The starting design was a helical minibinder of 66 residues, and it had no convincing place to sit: the prediction could not settle how it lay against its target, a bacterial protein containing an S-adenosylmethionine-dependent methyltransferase domain. All the structures here were predicted, and every verdict on binding was computed from those models rather than measured.

Target sequence: MFANRLRKGDKRFRKWARAQGLTAFRVYDRDIPEYPFAIDVYGDRVHVVEYPRRRAIASGAAETQREEVLAAVSEVLAVPPERIFVKTHTPQPWGRSQYGRVGQDSGRIVVEEQGLKFWVNLGDYLDTGLFMDHRNTRARVREEARGKRFLNLFAYTGAFTVYAAAGGAASTMTVDLSNTYLDWAEDNLELNGLADARHTLVRADAKAWVEAQADAPERYDLVVCDPPSFSTSKKMSGSFNVQRDHPRLLAAIRALLAPGGVLYFSNNFLGFQLDSKATRGMEVEELTPRSIPEDFQRKEIHRCWRMVVP

Starting binder: MSKLELFKDRVRFLLAGEDEEEIENLIRTKTPEELYERAEDHYYDNAEWYGSDAVFVLEEMQEFLK

Modelled complex:
Amino acid sequence: MFANRLRKGDKRFRKWARAQGLTAFRVYDRDIPEYPFAIDVYGDRVHVVEYPRRRAIASGAAETQREEVLAAVSEVLAVPPERIFVKTHTPQPWGRSQYGRVGQDSGRIVVEEQGLKFWVNLGDYLDTGLFMDHRNTRARVREEARGKRFLNLFAYTGAFTVYAAAGGAASTMTVDLSNTYLDWAEDNLELNGLADARHTLVRADAKAWVEAQADAPERYDLVVCDPPSFSTSKKMSGSFNVQRDHPRLLAAIRALLAPGGVLYFSNNFLGFQLDSKATRGMEVEELTPRSIPEDFQRKEIHRCWRMVVP
Amino acid sequence: MSKLELFKDRVRFLLAGEDEEEIENLIRTKTPEELYERAEDHYYDNAEWYGSDAVFVLEEMQEFLK
């Protein structure tokens, strides 16, 4: 049952990915309820996320199923076990992976998306460095970026900045709390021949930074804000929770938008409800269905809005 | 924010999507241990909906409980 579904998914999405010029794509997205996995191809490697049920963990059925799934992945996708990287989403210290012991110096590879290149690291971090579910929104940003003053908040590895730069942004400002991710963003710009004087990278708490900019004269024409659902960074004076905090965050971003300026706001918070008062005075369009790529079968992997200041 | 208030904030995060009034009632009437168990159950029932951040939230709550 599982291997046949994986084979069908690989055939369909690999063909689609080739036609789209993608070397990173999803081939299995919780297709079978009894097999709660997400399986992604990254070039010649495979990333497997496991979402085991509590009862299955307790009985040992989750471990047996993991071995079945990994064997099927290796056979069906024609990859050796050392190129399979497994992440288990449990509250325990994550289990020791039998796969993805890409040891020392081969922790990152290059993938391609819409003619652009990105570093991904499947072994050293919980996430890979490229959130593939946002590729449609990244494409929109690229189409709108020409001549624009671009701002990327909660930038992670800067994939949106790379797209904006490739689209002809006049300047980019990239804000993230992590030096590691900002270095990664610079590497991604360099990888595409886009590392130049247009770009400023700022290590800061994005919410606090944006609020502090109210007194600054700089304005932006195109802003991306894709916050984590939750953040416990020790450099914040508390915690960030996108449901609680988005009204003040959006108000602060609106103050930085030039007339006609555009904000793309997205998040993956389960059950997120956009506060209608937080968007007062803006033209708001929810893009969620159109923002979710074909290879992501779950329509609720994120929500996304395009907001315009008149 | 106290450690207890941060813990309650994590409960609200993990139970997001459920009725807000019910969440606040649970927070008011249940022990931290009971709240953790409820949040953990909700996580396991919905794990594919959470990003990787949720795992760290659960671990932080475990640290609070010892």

Each variant was made from the best design up to that point, the current lead, and compared with it. All edits were to the binder.

## Variant 1: D9V/Y43E

D9V swapped an acid in the binder's first helix for a small hydrophobic residue, and Y43E replaced an aromatic ring in the third helix with an acid. Without a reliable pose, neither Asp9 nor Tyr43 had known partners. Predicted binding was reduced. The variant's placement was also uncertain, so contacts could not explain the loss, and both edits were dropped.

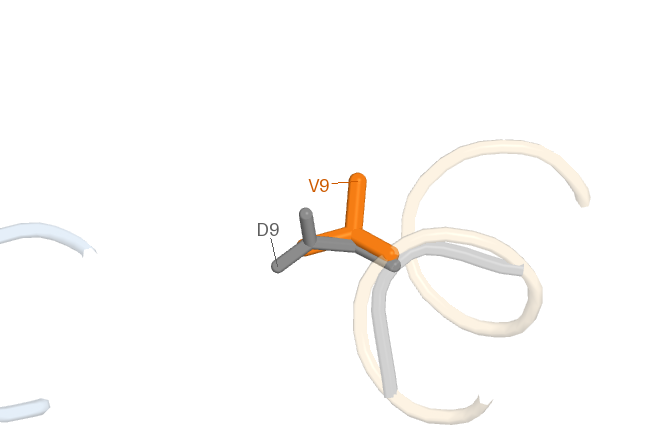
D9V, with the old binder laid onto the new pose, the old side chain in gray and the new one in orange; target residues, blue in these close-ups, are too distant to be drawn here. Here and below, any dashes link polar atoms that lie close in one sampled model; a bond that most other predictions lack is treated as absent in the text.

## Variant 2: N46V/V55G

The binder's polar Asn46, in the third helix, became valine, while Val55 in the fourth became glycine. Neither original residue could be assigned a target contact. The predicted effect was negative, and the starting design remained the current lead. There was still no dependable pose. Glycine tends to destabilize helices, which may have contributed, but the two edits were not tested apart.

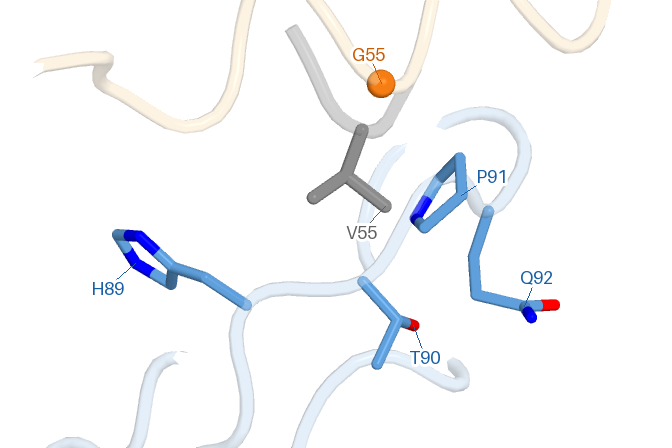
V55G, shown with target residues His89, Thr90, Pro91 and Gln92.

## Variant 3: E48D

This edit shortened the binder's Glu48, a third-helix residue with no established partner, by one carbon while keeping its charge. Predicted binding was essentially unchanged. The binder's position stayed unresolved, so the result said little about what this site preferred. Glutamate was kept.

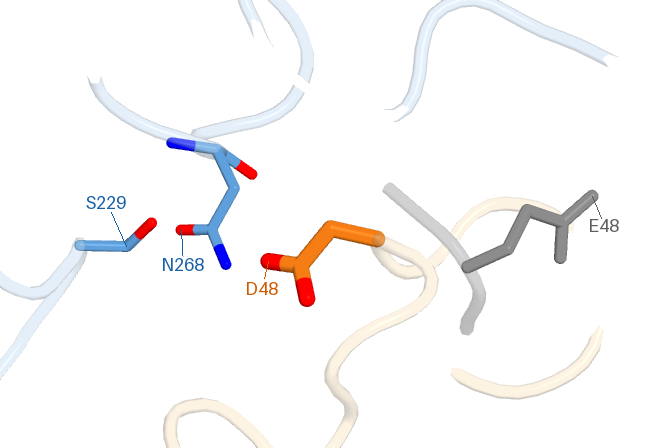
E48D, with the old binder laid onto the new pose, shown with target residues Ser229 and Asn268.

## Variant 4: S52R

In the binder's fourth helix, the small Ser52, whose contacts were likewise unknown, gave way to a long, positively charged arginine. Predicted affinity stayed about level. Even this change in size and charge produced no trustworthy pose, and the edit was set aside.

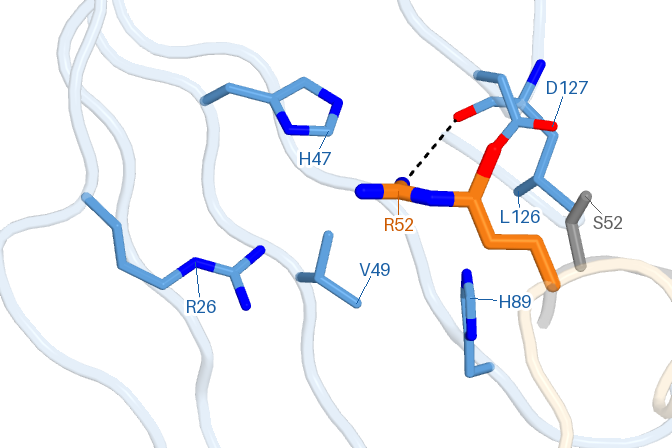
S52R, shown with target residues including His89, Leu126 and Asp127.

## Variant 5: E5D

Glu5, near the beginning of the binder's first helix and with no assignable contact, was shortened to aspartate. Predicted binding improved, and this became the current lead. The binder could now be placed on the target, yet Asp5 itself touched nothing consistently. Its contacts therefore did not explain the gain, which may have come indirectly through the way the helix sat.

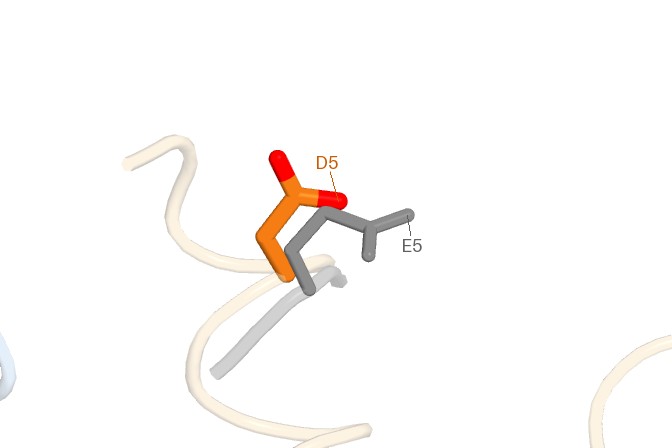
E5D, with no target residue near enough to be drawn.

## Variant 6: A16P

Ala16, in the loop after the binder's first helix, rested against the target's Phe269. Replacing it with proline made predicted affinity fall. Pro16 still met Phe269 and also reached the target's Leu270, so the wider contact brought no net benefit. Proline restricts the backbone and lacks an amide hydrogen, which may have suited this loop poorly. Alanine stayed.

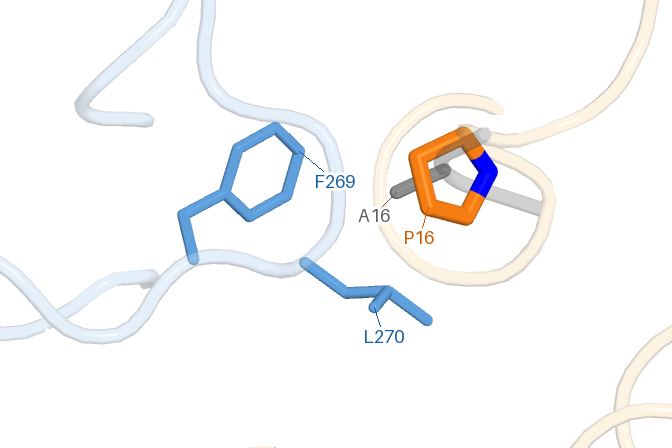
A16P, shown with target residues Phe269 and Leu270.

## Variant 7: Q62N

The binder's Gln62, in the fourth helix, only grazed the target's Pro91 and Gln92. The edit kept its amide group on a shorter side chain. The predicted effect was negative, and the current lead stood. With Asn62 the pose became uncertain again. Lost reach or asparagine's weaker preference for helices could have been responsible, though no reliable contacts were available to tell.

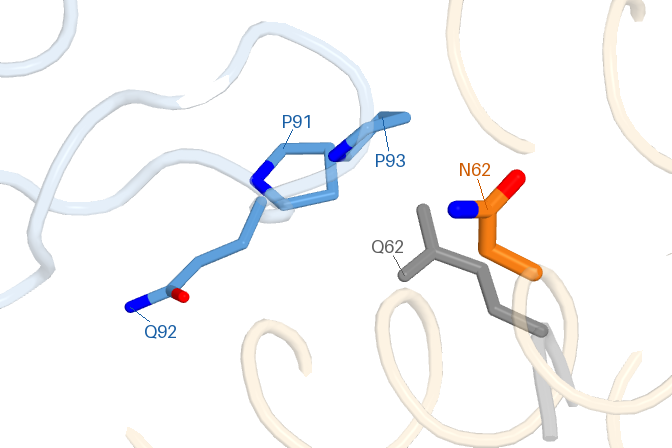
Q62N, shown with target residues Pro91, Gln92 and Pro93.

## Variant 8: R10M

Arg10, in the binder's first helix, lay against the target's Phe230. Methionine offered another long, flexible side chain, without the charge. Predicted affinity rose, and R10M joined E5D in the current lead. Met10 kept the Phe230 contact, while the binder's Asp53 gained a hydrogen bond to the target's Ser229. A nonpolar side chain probably fitted this aromatic patch better and may have let the neighboring interface settle.

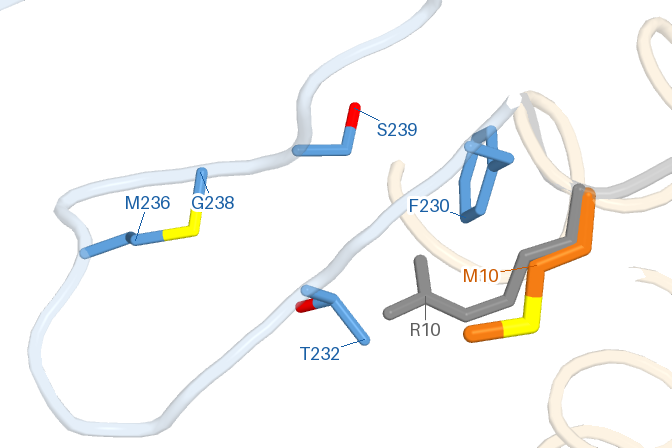
R10M, shown with target residues including Phe230, Thr232 and Met236.

## Variant 9: F13Y/Y44L

F13Y added a hydroxyl to a first-helix ring that packed against the target's Ser229, Phe230 and Phe269. Y44L put leucine in place of a third-helix tyrosine that touched the target's Arg54, Ile57 and Thr90. Together they improved predicted binding, and both were carried forward.

Tyr13 retained all three contacts and added a hydrogen bond to Ser229, while Leu44 kept Arg54 and Thr90 but gave up Ile57. Elsewhere, the binder's Asp41 and Glu48 came to rest on the target's Arg54 and Tyr51, respectively, and its Trp49 gained a backbone hydrogen bond to the target's Arg298. The new hydroxyl or a closer fit of the third helix could have helped, but neither edit could be credited alone.

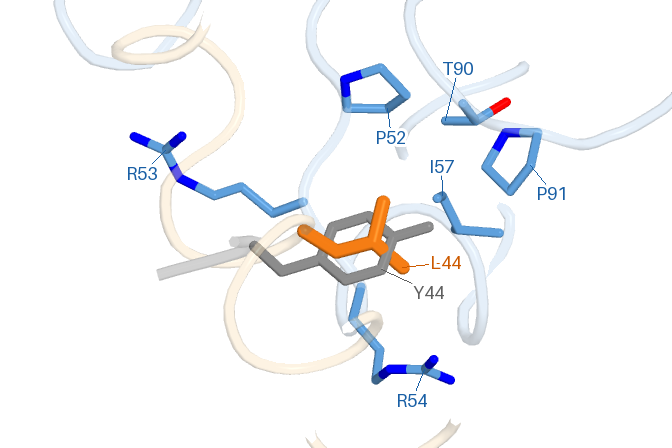
Y44L, shown with target residues including Arg54, Ile57 and Thr90.

## Variant 10: Y13N

The binder's Tyr13 hydrogen-bonded to the target's Ser229 and packed against that residue, Phe230 and Phe269. Asparagine kept a polar group there but removed the ring. Predicted affinity fell sharply, and tyrosine was retained.

Asn13 still touched Phe230 and found a hydrogen bond to the target's Asn241, but lost Ser229 and Phe269. Nearby contacts shifted too: the binder's Asp9 and Met10 left Phe230, its Leu14 moved onto it, and its Met1 left the target's Gly238. Since phenylalanine and tyrosine had both spanned this patch, an aromatic ring probably helped seat the first helix in a way that a small amide could not.

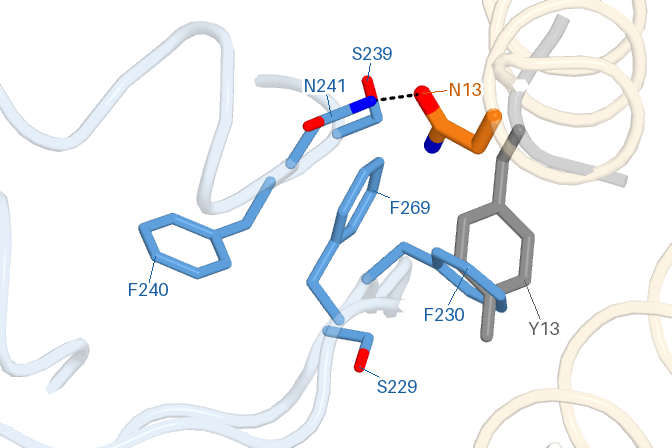
Y13N, shown with target residues including Ser229, Phe230, Asn241 and Phe269.

## Variant 11: E59I

Glu59, in the binder's fourth helix, leaned on the target's Pro91 and was exchanged for the branched, nonpolar isoleucine. This made no appreciable difference to predicted binding. Ile59 lost Pro91 and merely brushed the target's Gln98, so the added hydrophobic surface apparently found little to cover. The current lead kept glutamate.

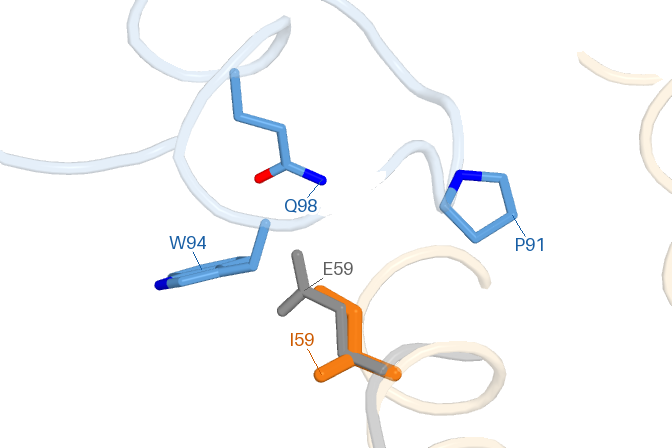
E59I, shown with target residues Pro91, Trp94 and Gln98.

## Variant 12: H42R/D53E

H42R changed a third-helix histidine with no consistent target contact. D53E lengthened a fourth-helix acid that touched the target's Pro228 and hydrogen-bonded to both the backbone and side chain of its Ser229. The predicted effect was positive, making this pair part of the current lead.

Arg42 only skimmed the target's Leu270, and Glu53 kept just the bond to the Ser229 backbone. The binder's Val55 gained the target's Thr90, and its Glu59 now packed against the target's Gln92 and bonded to that residue's backbone. Meanwhile, the binder's Tyr13 lost its hydrogen bond, and its Asp41 and Trp49 lost packing against the target's Arg54 and Leu270, respectively. A better seating of the fourth helix may have outweighed these losses, although the edits' separate contributions were unknown.

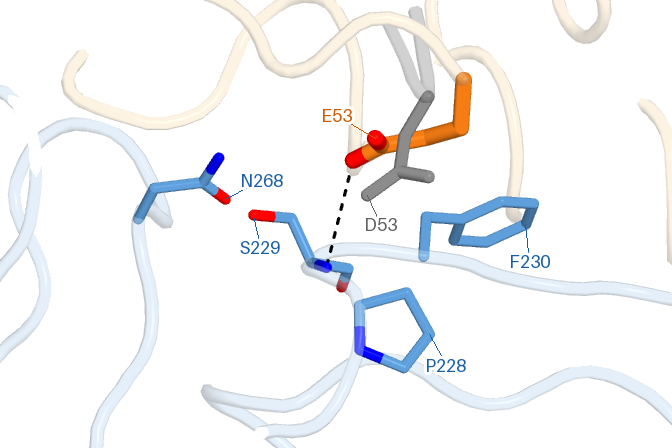
D53E, shown with target residues Pro228, Ser229, Phe230 and Asn268.

## Variant 13: V55I

The binder's Val55 sat in the fourth helix against the target's His89, Thr90 and Gln98, and isoleucine enlarged it by one carbon. Predicted binding was about the same, so valine remained. Ile55 kept His89 but traded the other two for the target's Leu126. The binder's Trp49 regained Leu270, while its Glu59 stopped packing on Gln92. These gains and losses seemed roughly to cancel.

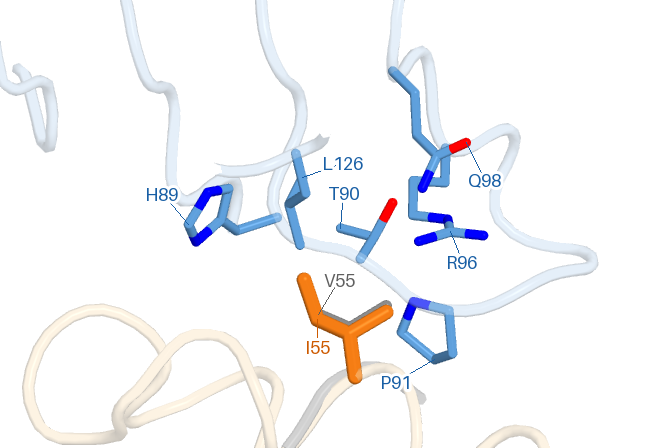
V55I, shown with target residues including His89, Thr90, Gln98 and Leu126.

## Variant 14: W49E

Trp49, in the binder's third helix, spread its large ring system across the target's Arg30, Arg298 and Glu300. With glutamate in its place, predicted affinity hardly moved, and the edit was not adopted. Glu49 made only glancing contact with the target's Asn268 and Leu270. The binder's Val55 also lost Thr90, and its Glu59 lost both contacts with Gln92. The contacts did not explain this tolerance, but it suggested that the tryptophan mattered less than its size implied.

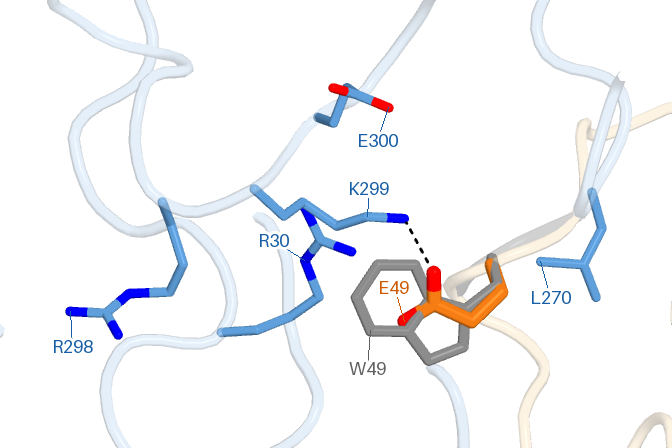
W49E, shown with target residues including Arg30, Leu270, Arg298 and Glu300.

## The resulting design

The best design was variant 12, carrying E5D/R10M/F13Y/H42R/Y44L/D53E. Its predicted binding was greatly improved over the start, and its interface was modelled with confidence.

Final binder: MSKLDLFKDMVRYLLAGEDEEEIENLIRTKTPEELYERAEDRYLDNAEWYGSEAVFVLEEMQEFLK

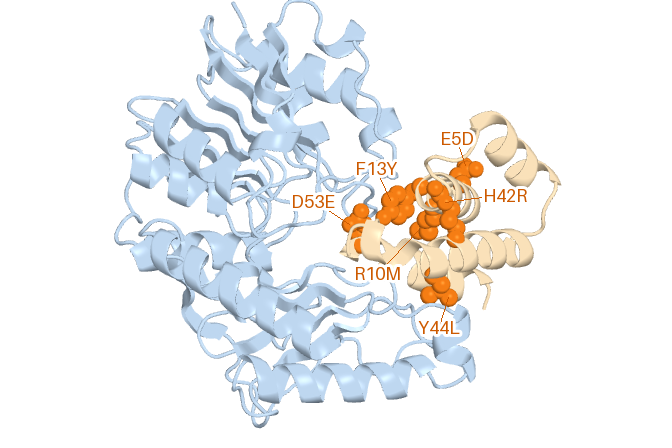
The final complex, with the target in pale blue, the binder in pale orange and the side chains that differ from the start as orange spheres.

## What this target wants

The predictions favored nonpolar packing around the target's Phe230, supplied by the binder's Met10, Tyr13 and Val57. The clearest preferences were an aromatic ring at binder position 13 and methionine over arginine at 10. Aspartate at 5 was also favored, though it made no steady contact.

The target's arginines were met by acids in the final model: the binder's Asp9 formed a salt bridge with Arg244, Glu40 and Asp41 with Arg54, and Glu48 with Arg30 and Arg53. The target's stretch from His89 to Gln92 took packing from the binder's Tyr43, Leu44, Val55 and Leu58, with backbone hydrogen bonds from Tyr43, Glu59 and Gln62. The binder's Ser52 and Glu53 added hydrogen bonds to the target's Asp127 and Ser229. Most of these roles rested on the modelled contacts, without an isolated test in a reliable pose.

The predictions argued against asparagine at binder position 13 above all, and also against proline at 16 and asparagine at 62. Extra hydrophobic bulk at 55 or 59 brought no predicted gain, and tryptophan at 49 appeared replaceable.